Computed antibody Fv variants against a heavy-metal-associated domain-containing protein

The target was a heavy-metal-associated domain-containing protein, of which the sequence used may be a single domain.

Target sequence: MKKKFKLEDLDCANCAAKMEDAIKKIPGVNDASVSFMTQKMSIDAEDAKFDEIMKEVVAVCAKVEPDCKILF

Starting antibody Fv, VH and VL: VH: EVKLVESGGGLVQPGGSLRLACATSGFTFSDSAMSWVRQPPGKALEWLGFILSEKFGGTTEYSASVKGRFTISRDNSQSSLYLQMNTLRAEDSATYYCARGASEDYEDIEYWGQGTLVTVSA VL: DIVMTQSPSSLAVSAGEKVTMNCKSSQSLFSRRYKRNFLAWYQQKPGQSPKLLIYWASIRDSGVPDRFTGSGSGTDFALTISSVQAEDLAVYYCKQSKVGVTFGGGTKLEIK

Here is the predicted structure of the unmutated complex.
């Protein structure tokens, strides 16, 4: 399953790269992108576990950039 | 002394390709994010993209105007930055600058090369 | 996408005069994390590469003369030159780096 999300207040390109790397390491994630330029992320992950994976995505992003919000 | 020297500009036909290089010295290249910026003759500056340092995975991002046609790469062992330009159009005619920020980030571009001219014409 | 609009597009003044040029962004450039506006000003003299003048809206880069002052916040920014000198003949660009990177269209300053 591949879904795209808008981001709010991602104002650090290095933070975007850290988020992307951390998300790619979550078990069940096939691919991910986090773009400072477009303020969007894309997650490709296992359908059956997608909601569980998104909870972990929120957690890892909050560690890198607490003020950045994923808009569901 | 920070030095950035662009090369590889020239005349190319529409639909063609060109590879620009930026030789750098005077700083630890592998620790730095790098950018490409262009300026058509007599027109405004346009930021094209950046490549982050190896510490941040060498991640690239591009402006919408060049995404999918241009590729930024780096060779940390040669302290060199590259811009591969494919599917060139007349509107890509510009002076192309290699650029580095004052810090290890792309934000405040303090160091600029002299530029290399690219002309896309039939 | 953030649109950067500079005004005026050009102006001409005599040496010693005060000038103010403006830069507007379509979105706020204020970063809550850094508590700064991600707005920079660049000077490009004829035949030269751009030179950074001001970053974070109001901080002069090293070696930039005191006559250059950056001001503003949010979406409205200004560059003021308190007493223009002949060597200030240039195009001045604002640049945002809050959401991607975008330059304004520039303001051409001519000195009589």
């Amino acid at each position: 399953m591949k879904k795209k999300f808008k981001l709010e207040d991602l104002d650090c390109a290095n933070c975007a790269a850290k988020m992307e790397d951390a998300i790619k390491k979550i078990p069940g994630v096939n691919d991910a992108s986090v773009s400072f330029m477009t303020q969007k992320m894309s997650i490709d992950a296992e359908d059956a576990k997608f909601d569980e994976i998104m909870k972990e995505v929120v957690a890892v992003c909050a560690k890198v950039e607490p003020d950045c919000k994923i808009l569901f | 002394e920070v030095k950035l020297v662009e090369s590889g500009g020239g005349l190319v036909q529409p639909g063609g390709s060109l590879r620009l290089a930026c030789a750098t010295s005077g700083f630890t290249f592998s620790d730095s994010a790098m950018s490409w910026v262009r300026q058509p003759p007599g027109k405004a500056l346009e930021w094209l993209g950046f490549i982050l340092s190896e510490k941040f995975g060498g991640t690239t991002e591009y402006s919408a105007s060049v995404k999918g046609r241009f590729t930024i790469s780096r060779d940390n062992s040669q302290s060199s930055l590259y811009l591969q330009m494919n599917t060139l159009r007349a509107e890509d005619s510009a002076t192309y600058y290699c650029a580095r920020g004052a810090s290890e980030d792309y934000e405040d571009i303090e160091y600029w090369g002299q530029g290399t001219l690219v002309t896309v014409s039939a | 996408d953030i649109v950067m609009t500079q005004s005026p597009s050009s102006l001409a003044v005599s040496a010693g005069e005060k000038v103010t040029m403006n830069c507007k962004s379509s979105q706020s450039l204020f970063s809550r994390r850094y508590k700064r506006n991600f707005l920079a000003w660049y000077q490009q003299k004829p035949g030269q590469s751009p030179k950074l003048l001001i970053y974070w809206a109001s901080i002069r880069d090293s070696g930039v003369p005191d006559r250059f002052t950056g001001s503003g916040s949010g979406t409205d920014f200004a560059l003021t030159i308190s007493s223009v000198q002949a060597e200030d003949l240039a195009v001045y660009y604002c640049k945002q780096s809050k959401v991607g990177v975008t330059f304004g269209g520039g303001t051409k300053l001519e000195i009589k």

All structures and outcomes reported here came from computation; none was measured at the bench. Residues are numbered sequentially along each chain.

The first mutant combined three changes to the starting design: T59S and Y106F in VH, and G100V in VL. VH Thr59 lay at the edge of target Ala17, VH Tyr106 packed against target Ala13 and Phe36, and VL Gly100 lightly met target Phe36 and Met37. The mutant scored far below the starting design, which remained the current lead. The model could not place it reliably, so there were no new contacts to read. Added bulk at VL Gly100 may have contributed, but the three changes were not separated.

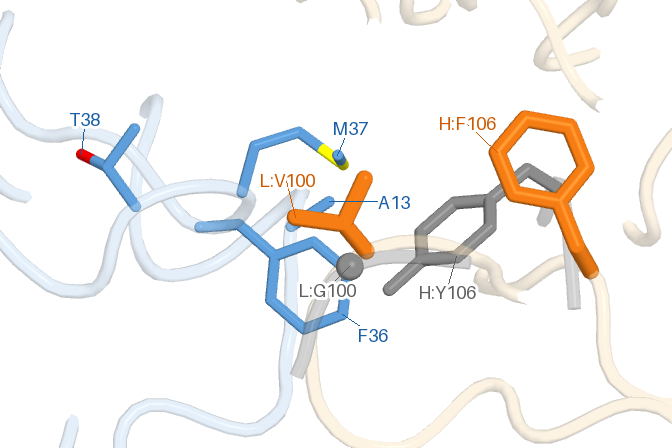
Close-up of VH Y106F and VL G100V laid onto the earlier design's pose, with the old side chains gray, the new ones orange and target residues Ala13, Phe36, Met37 and Thr38 blue. Each close-up shows one of several predicted models, with close polar atoms joined by dashes; only those that persist from model to model count as bonds in the text.

The next mutant carried VH G57N with VL R32K and I59T. VL Arg32 formed a salt bridge with target Asp9 but sat near the like-charged target Lys69; VH Gly57 and VL Ile59 had no steady target contact. Computed binding went up, and this mutant became the current lead. VL Lys32 kept the salt bridge to Asp9 and packed against it, with the clash of charge near Lys69 no longer seen. VH Asn57 grazed target Asp21, while VL Thr59 stayed out of contact. Relief of that repulsion is one plausible reason, though the gain belongs to the set.

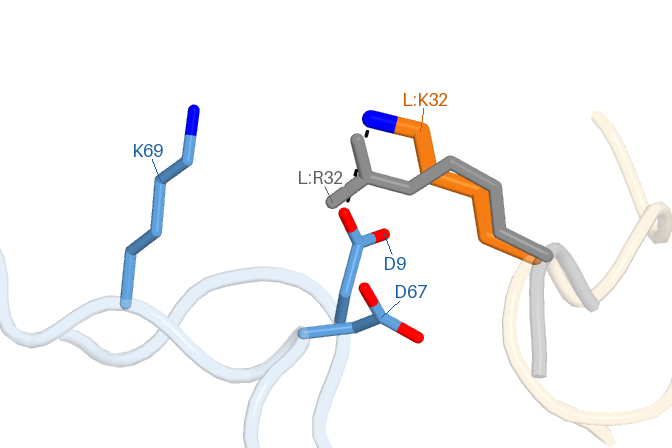
Close-up of VL R32K with target residues Asp9, Asp67 and Lys69.

VH F56K was then paired with VL V99L. VH Phe56 packed on target Asn14, Ala17 and Lys18, and VL Val99 packed on target Gln39. The pair was predicted to bind much more weakly, leaving the lead unchanged. No dependable placement emerged. A lysine at VH 56 would bring positive charge toward target Lys18, which may have hurt, but the VL change cannot be excluded.

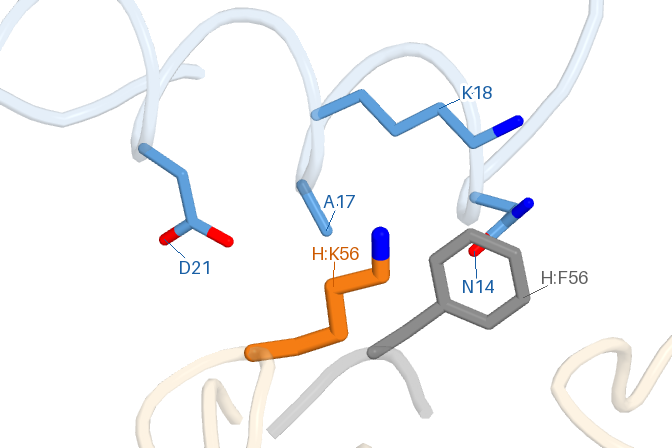
Close-up of VH F56K with target residues Asn14, Ala17, Lys18 and Asp21.

Three VH changes came together in the following mutant: F50W, L52Y and F56I. Phe50 packed on target Ala13 and Phe36, Leu52 on Ala13, and Phe56 on Asn14, Ala17 and Lys18. The combination was computed to be strongly unfavorable and was not carried forward. Its pose was again unreliable. Two larger aromatic side chains may have crowded the surface around small Ala13, but the contacts cannot show which change mattered.

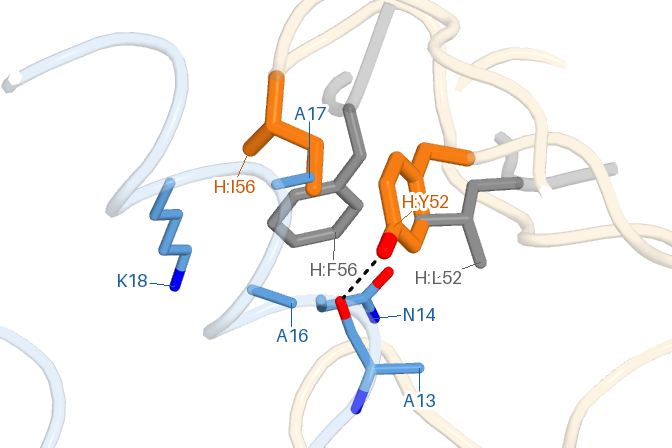
Close-up of VH L52Y and F56I with target residues Ala13, Asn14, Ala16, Ala17 and Lys18.

VH F56Y was made alone, at the position where Phe56 covered target Asn14, Ala17 and Lys18. It scored level with the current lead, which was kept. Tyr56 packed on the same three residues, as might be expected when one aromatic ring replaces another.

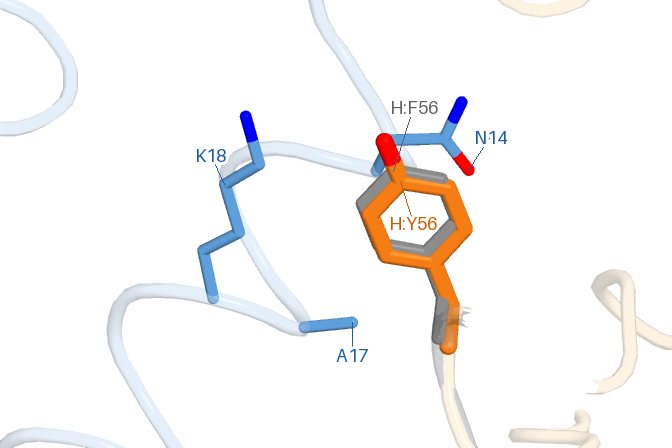
Close-up of VH F56Y with target residues Asn14, Ala17 and Lys18.

Another single change, K32N, fell in VL, where Lys32 packed on target Asp9 and held a salt bridge to it. Computed binding was essentially unchanged, and the lead stood. Asn32 made only slight contact with target Asp9, Asp11 and Asp67, while neighboring VL Arg33 gained a hydrogen bond to the backbone of target Val64. That new bond may have offset the lost charge pairing.

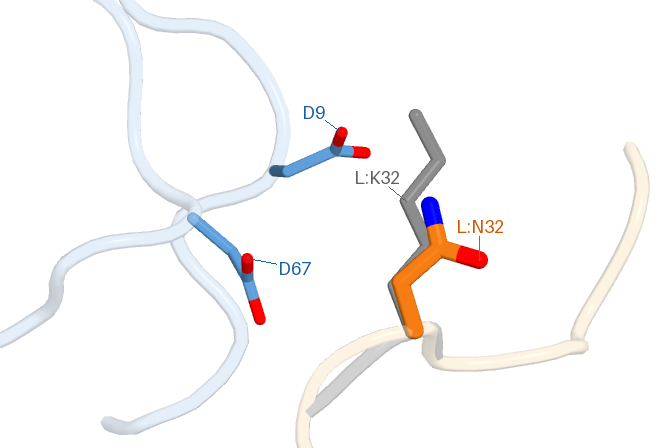
Close-up of VL K32N with target residues Asp9 and Asp67.

VH F56V and Y106P were tested as a pair. Phe56 packed on target Asn14, Ala17 and Lys18; Tyr106 had no steady contact in the current lead as modelled at this point. The mutant was predicted to bind about as well as the lead and did not replace it. Val56 reached only Ala17, whereas Pro106 packed on Ala13. Elsewhere in VH, Trp47 gained contact with target Phe36, Leu52 gained Asn14, and Phe50 exchanged Phe36 for Met37; VL Lys32 lost its salt bridge to Asp9. Nonpolar contacts gained nearby may have balanced the smaller side chain at 56.

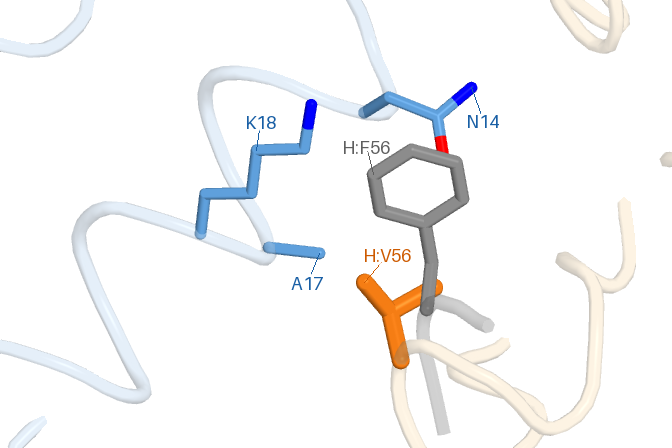
Close-up of VH F56V with target residues Asn14, Ala17 and Lys18.

VL G100T was examined by itself. Gly100 touched target Phe36 and Met37 only lightly. The mutant scored far below the current lead, which was retained, and no trustworthy pose was obtained. With no other change present, the loss traces to this substitution; the likely cause is a side chain where glycine has none.

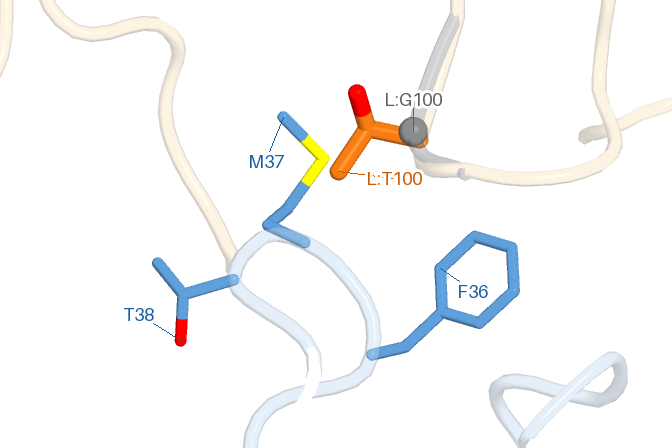
Close-up of VL G100T laid onto the earlier design's pose, with target residues Phe36, Met37 and Thr38.

VL Y34K replaced a tyrosine that packed on target Asp11. This mutant was predicted to bind more tightly and became the current lead. Lys34 itself made no steady contact. Instead, neighboring VL Arg33 gained a salt bridge to Asp11, a hydrogen bond to that residue's backbone, and packing on target Cys12. Removing the tyrosine may have freed Asp11 for Arg33, and added positive charge suits this acidic patch.

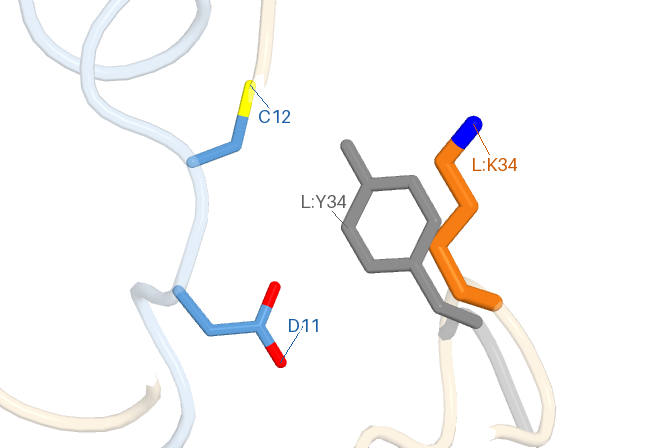
Close-up of VL Y34K with target residues Asp11 and Cys12.

VH F56Y was then repeated in the new lead, where Phe56 still packed on target Asn14, Ala17 and Lys18. Once more the computed score hardly moved, and the lead was unchanged. Tyr56 retained all three contacts, consistent with either aromatic ring serving here.

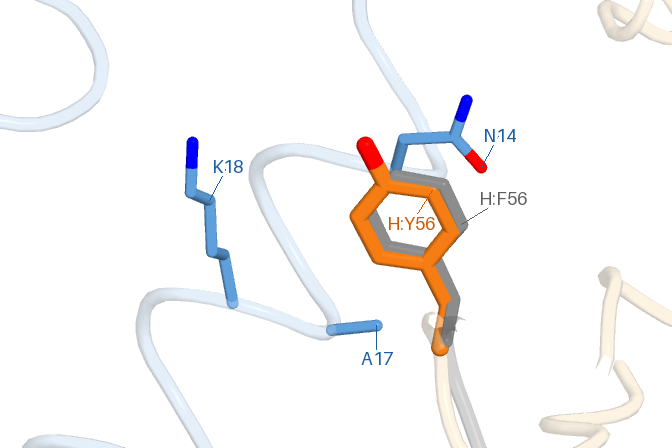
Close-up of VH F56Y in the later lead, with target residues Asn14, Ala17 and Lys18.

The next mutant joined VH Y106H and E107L to VL S31A. VH Tyr106 packed on target Ala13, VH Glu107 had no steady contact, and VL Ser31 hydrogen-bonded to target Asp11. Computed binding went down, so the lead stayed in place. VH His106 lost steady contact, VH Leu107 packed on target Phe36, and VL Ala31 only brushed Asp11. VL Lys34 gained salt bridges to Asp11 and Glu65, but VL Lys32 lost its salt bridge to Asp9 and VL Arg33 its hydrogen bond to the Asp11 backbone. Lost polar contacts around the acidic patch may explain the drop; the separate contributions are unknown.

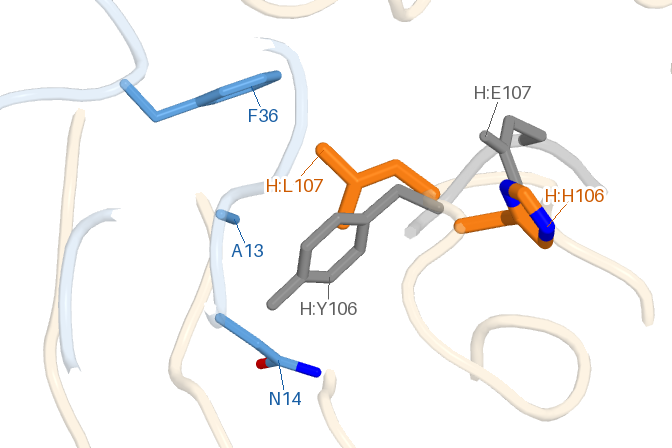
Close-up of VH Y106H and E107L with target residues Ala13, Asn14 and Phe36.

VL K32Y and R33K came as a pair. Lys32 bridged to target Asp9 and packed on Asp67. Arg33 formed salt bridges with Asp11 and Glu65, hydrogen-bonded to the Asp11 backbone, and packed on Cys12 and Glu65. The pair was predicted to bind far more weakly, and the lead was kept. Tyr32 had no steady contact; Lys33 held Glu65 and packed on Asp67 but lost Asp11 and Cys12. VL Lys98 also lost its salt bridges to Asp9 and Asp11. Fewer charge pairs with the acidic loops are a likely reason, without singling out either change.

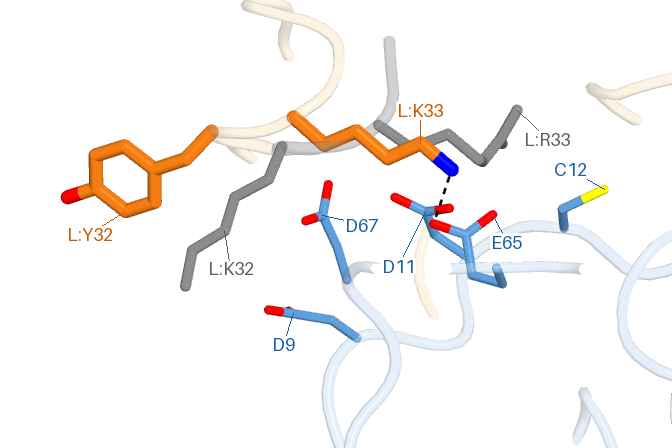
Close-up of VL K32Y and R33K with target residues Asp9, Asp11, Cys12, Glu65 and Asp67.

VH L52V was combined with VL F38S and G100S. VH Leu52 packed on target Ala13, VL Phe38 on Asp11, and VL Gly100 lay lightly against Phe36 and Met37. The mutant scored far below the current lead, which did not change, and lacked a reliable pose. The loss fits the earlier result for threonine at VL 100, but the other two changes may also have contributed.

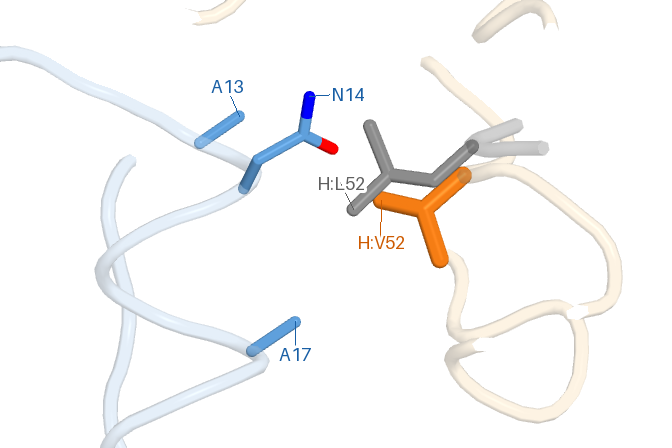
Close-up of VH L52V with target residues Ala13, Asn14 and Ala17.

VL V99N was tried alone, where Val99 packed on target Gln39. Computed binding was practically the same, and the lead remained. Asn99 still packed on Gln39, a polar residue that could plausibly accommodate either side chain.

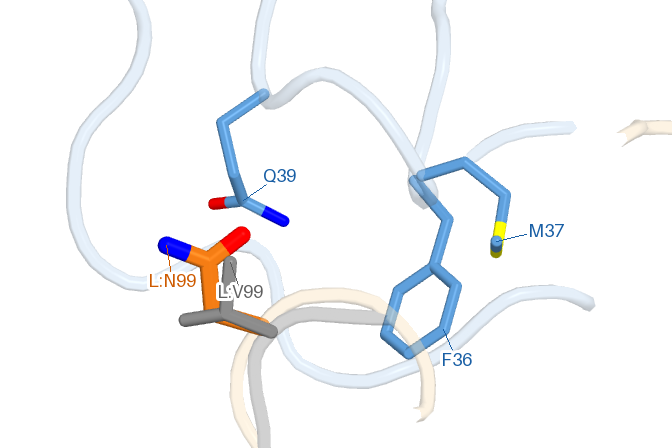
Close-up of VL V99N with target residues Phe36, Met37 and Gln39.

Two VH changes followed together, L52R and Y106F, at positions where Leu52 and Tyr106 both packed on target Ala13. The mutant was computed to be more favorable than the lead and took its place. Arg52 hydrogen-bonded to the Ala13 backbone and packed on Ala17, Phe106 kept Ala13, and VH Glu104 gained a hydrogen bond to target Asn14. VL Lys32 lost its salt bridge to Asp9. The added hydrogen bonds probably outweighed that loss, though the two changes were not isolated.

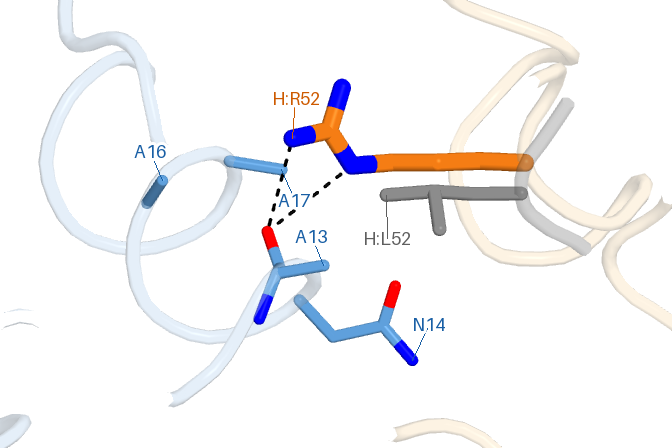
Close-up of VH L52R with target residues Ala13, Asn14, Ala16 and Ala17.

A further mutant carried three VL changes: R33E, F38Y and V99M. Arg33 engaged target Asp11, Cys12 and Glu65, Phe38 packed on Asp11, and Val99 on Gln39. The mutant was predicted to bind far more weakly and was not adopted. Glu33 sat near the like-charged Glu65 and Asp67, and VL Lys98 lost its contacts with Asp11. Tyr38 kept Asp11 and added a hydrogen bond to it, while Met99 still packed on Gln39. Charge repulsion at position 33 is the likeliest reason, though not an isolated one.

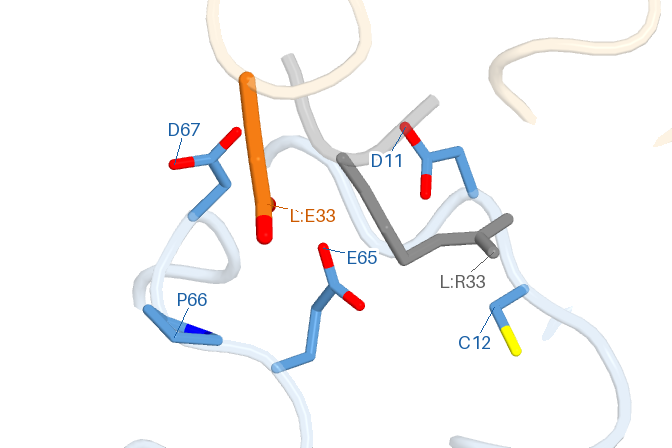
Close-up of VL R33E with target residues Asp11, Cys12, Glu65, Pro66 and Asp67.

The best design was therefore the mutant that added VH L52R and Y106F, which also carried VH G57N and VL R32K, Y34K and I59T. It was predicted to bind far more tightly than the starting design.

Final design, VH and VL: VH: EVKLVESGGGLVQPGGSLRLACATSGFTFSDSAMSWVRQPPGKALEWLGFIRSEKFNGTTEYSASVKGRFTISRDNSQSSLYLQMNTLRAEDSATYYCARGASEDFEDIEYWGQGTLVTVSA VL: DIVMTQSPSSLAVSAGEKVTMNCKSSQSLFSKRKKRNFLAWYQQKPGQSPKLLIYWASTRDSGVPDRFTGSGSGTDFALTISSVQAEDLAVYYCKQSKVGVTFGGGTKLEIK

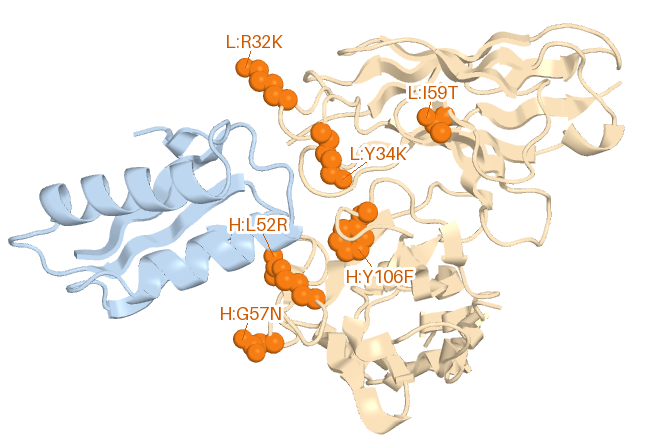
The whole final complex, with the target pale blue, the binder pale orange and the side chains that differ from the start shown as orange spheres.

Overall, the predictions favor a binder with two kinds of surface. VL should present positive charge to the acidic loops around target Asp9, Asp11, Glu65 and Asp67. Arg33 carries most of this contact, and both lysine and glutamate there appeared only in much weaker combinations. Lys34 was better than tyrosine on its own, and Lys98 supplies further salt bridges, although it was never varied. Position 32 is more forgiving, since asparagine matched lysine. VL Gly100 is best left as glycine: threonine alone was strongly unfavorable, and valine and serine appeared only in failed combinations.

VH should cover the helix and the neighboring strand. Position 56 favors an aromatic side chain, with phenylalanine and tyrosine equivalent; valine was tolerated alongside another change, and lysine is a doubtful choice near target Lys18. Arginine at 52 and phenylalanine at 106 are favored as a pair. Phe50, Trp47 and Glu61 contact target Phe36, Met37 or both, with Glu61 also hydrogen-bonding to Ser35; Trp47 and Glu61 were never varied, and Phe50 was replaced only in a failed combination. The main things to avoid are negative charge facing the acidic loops and added bulk at VL 100.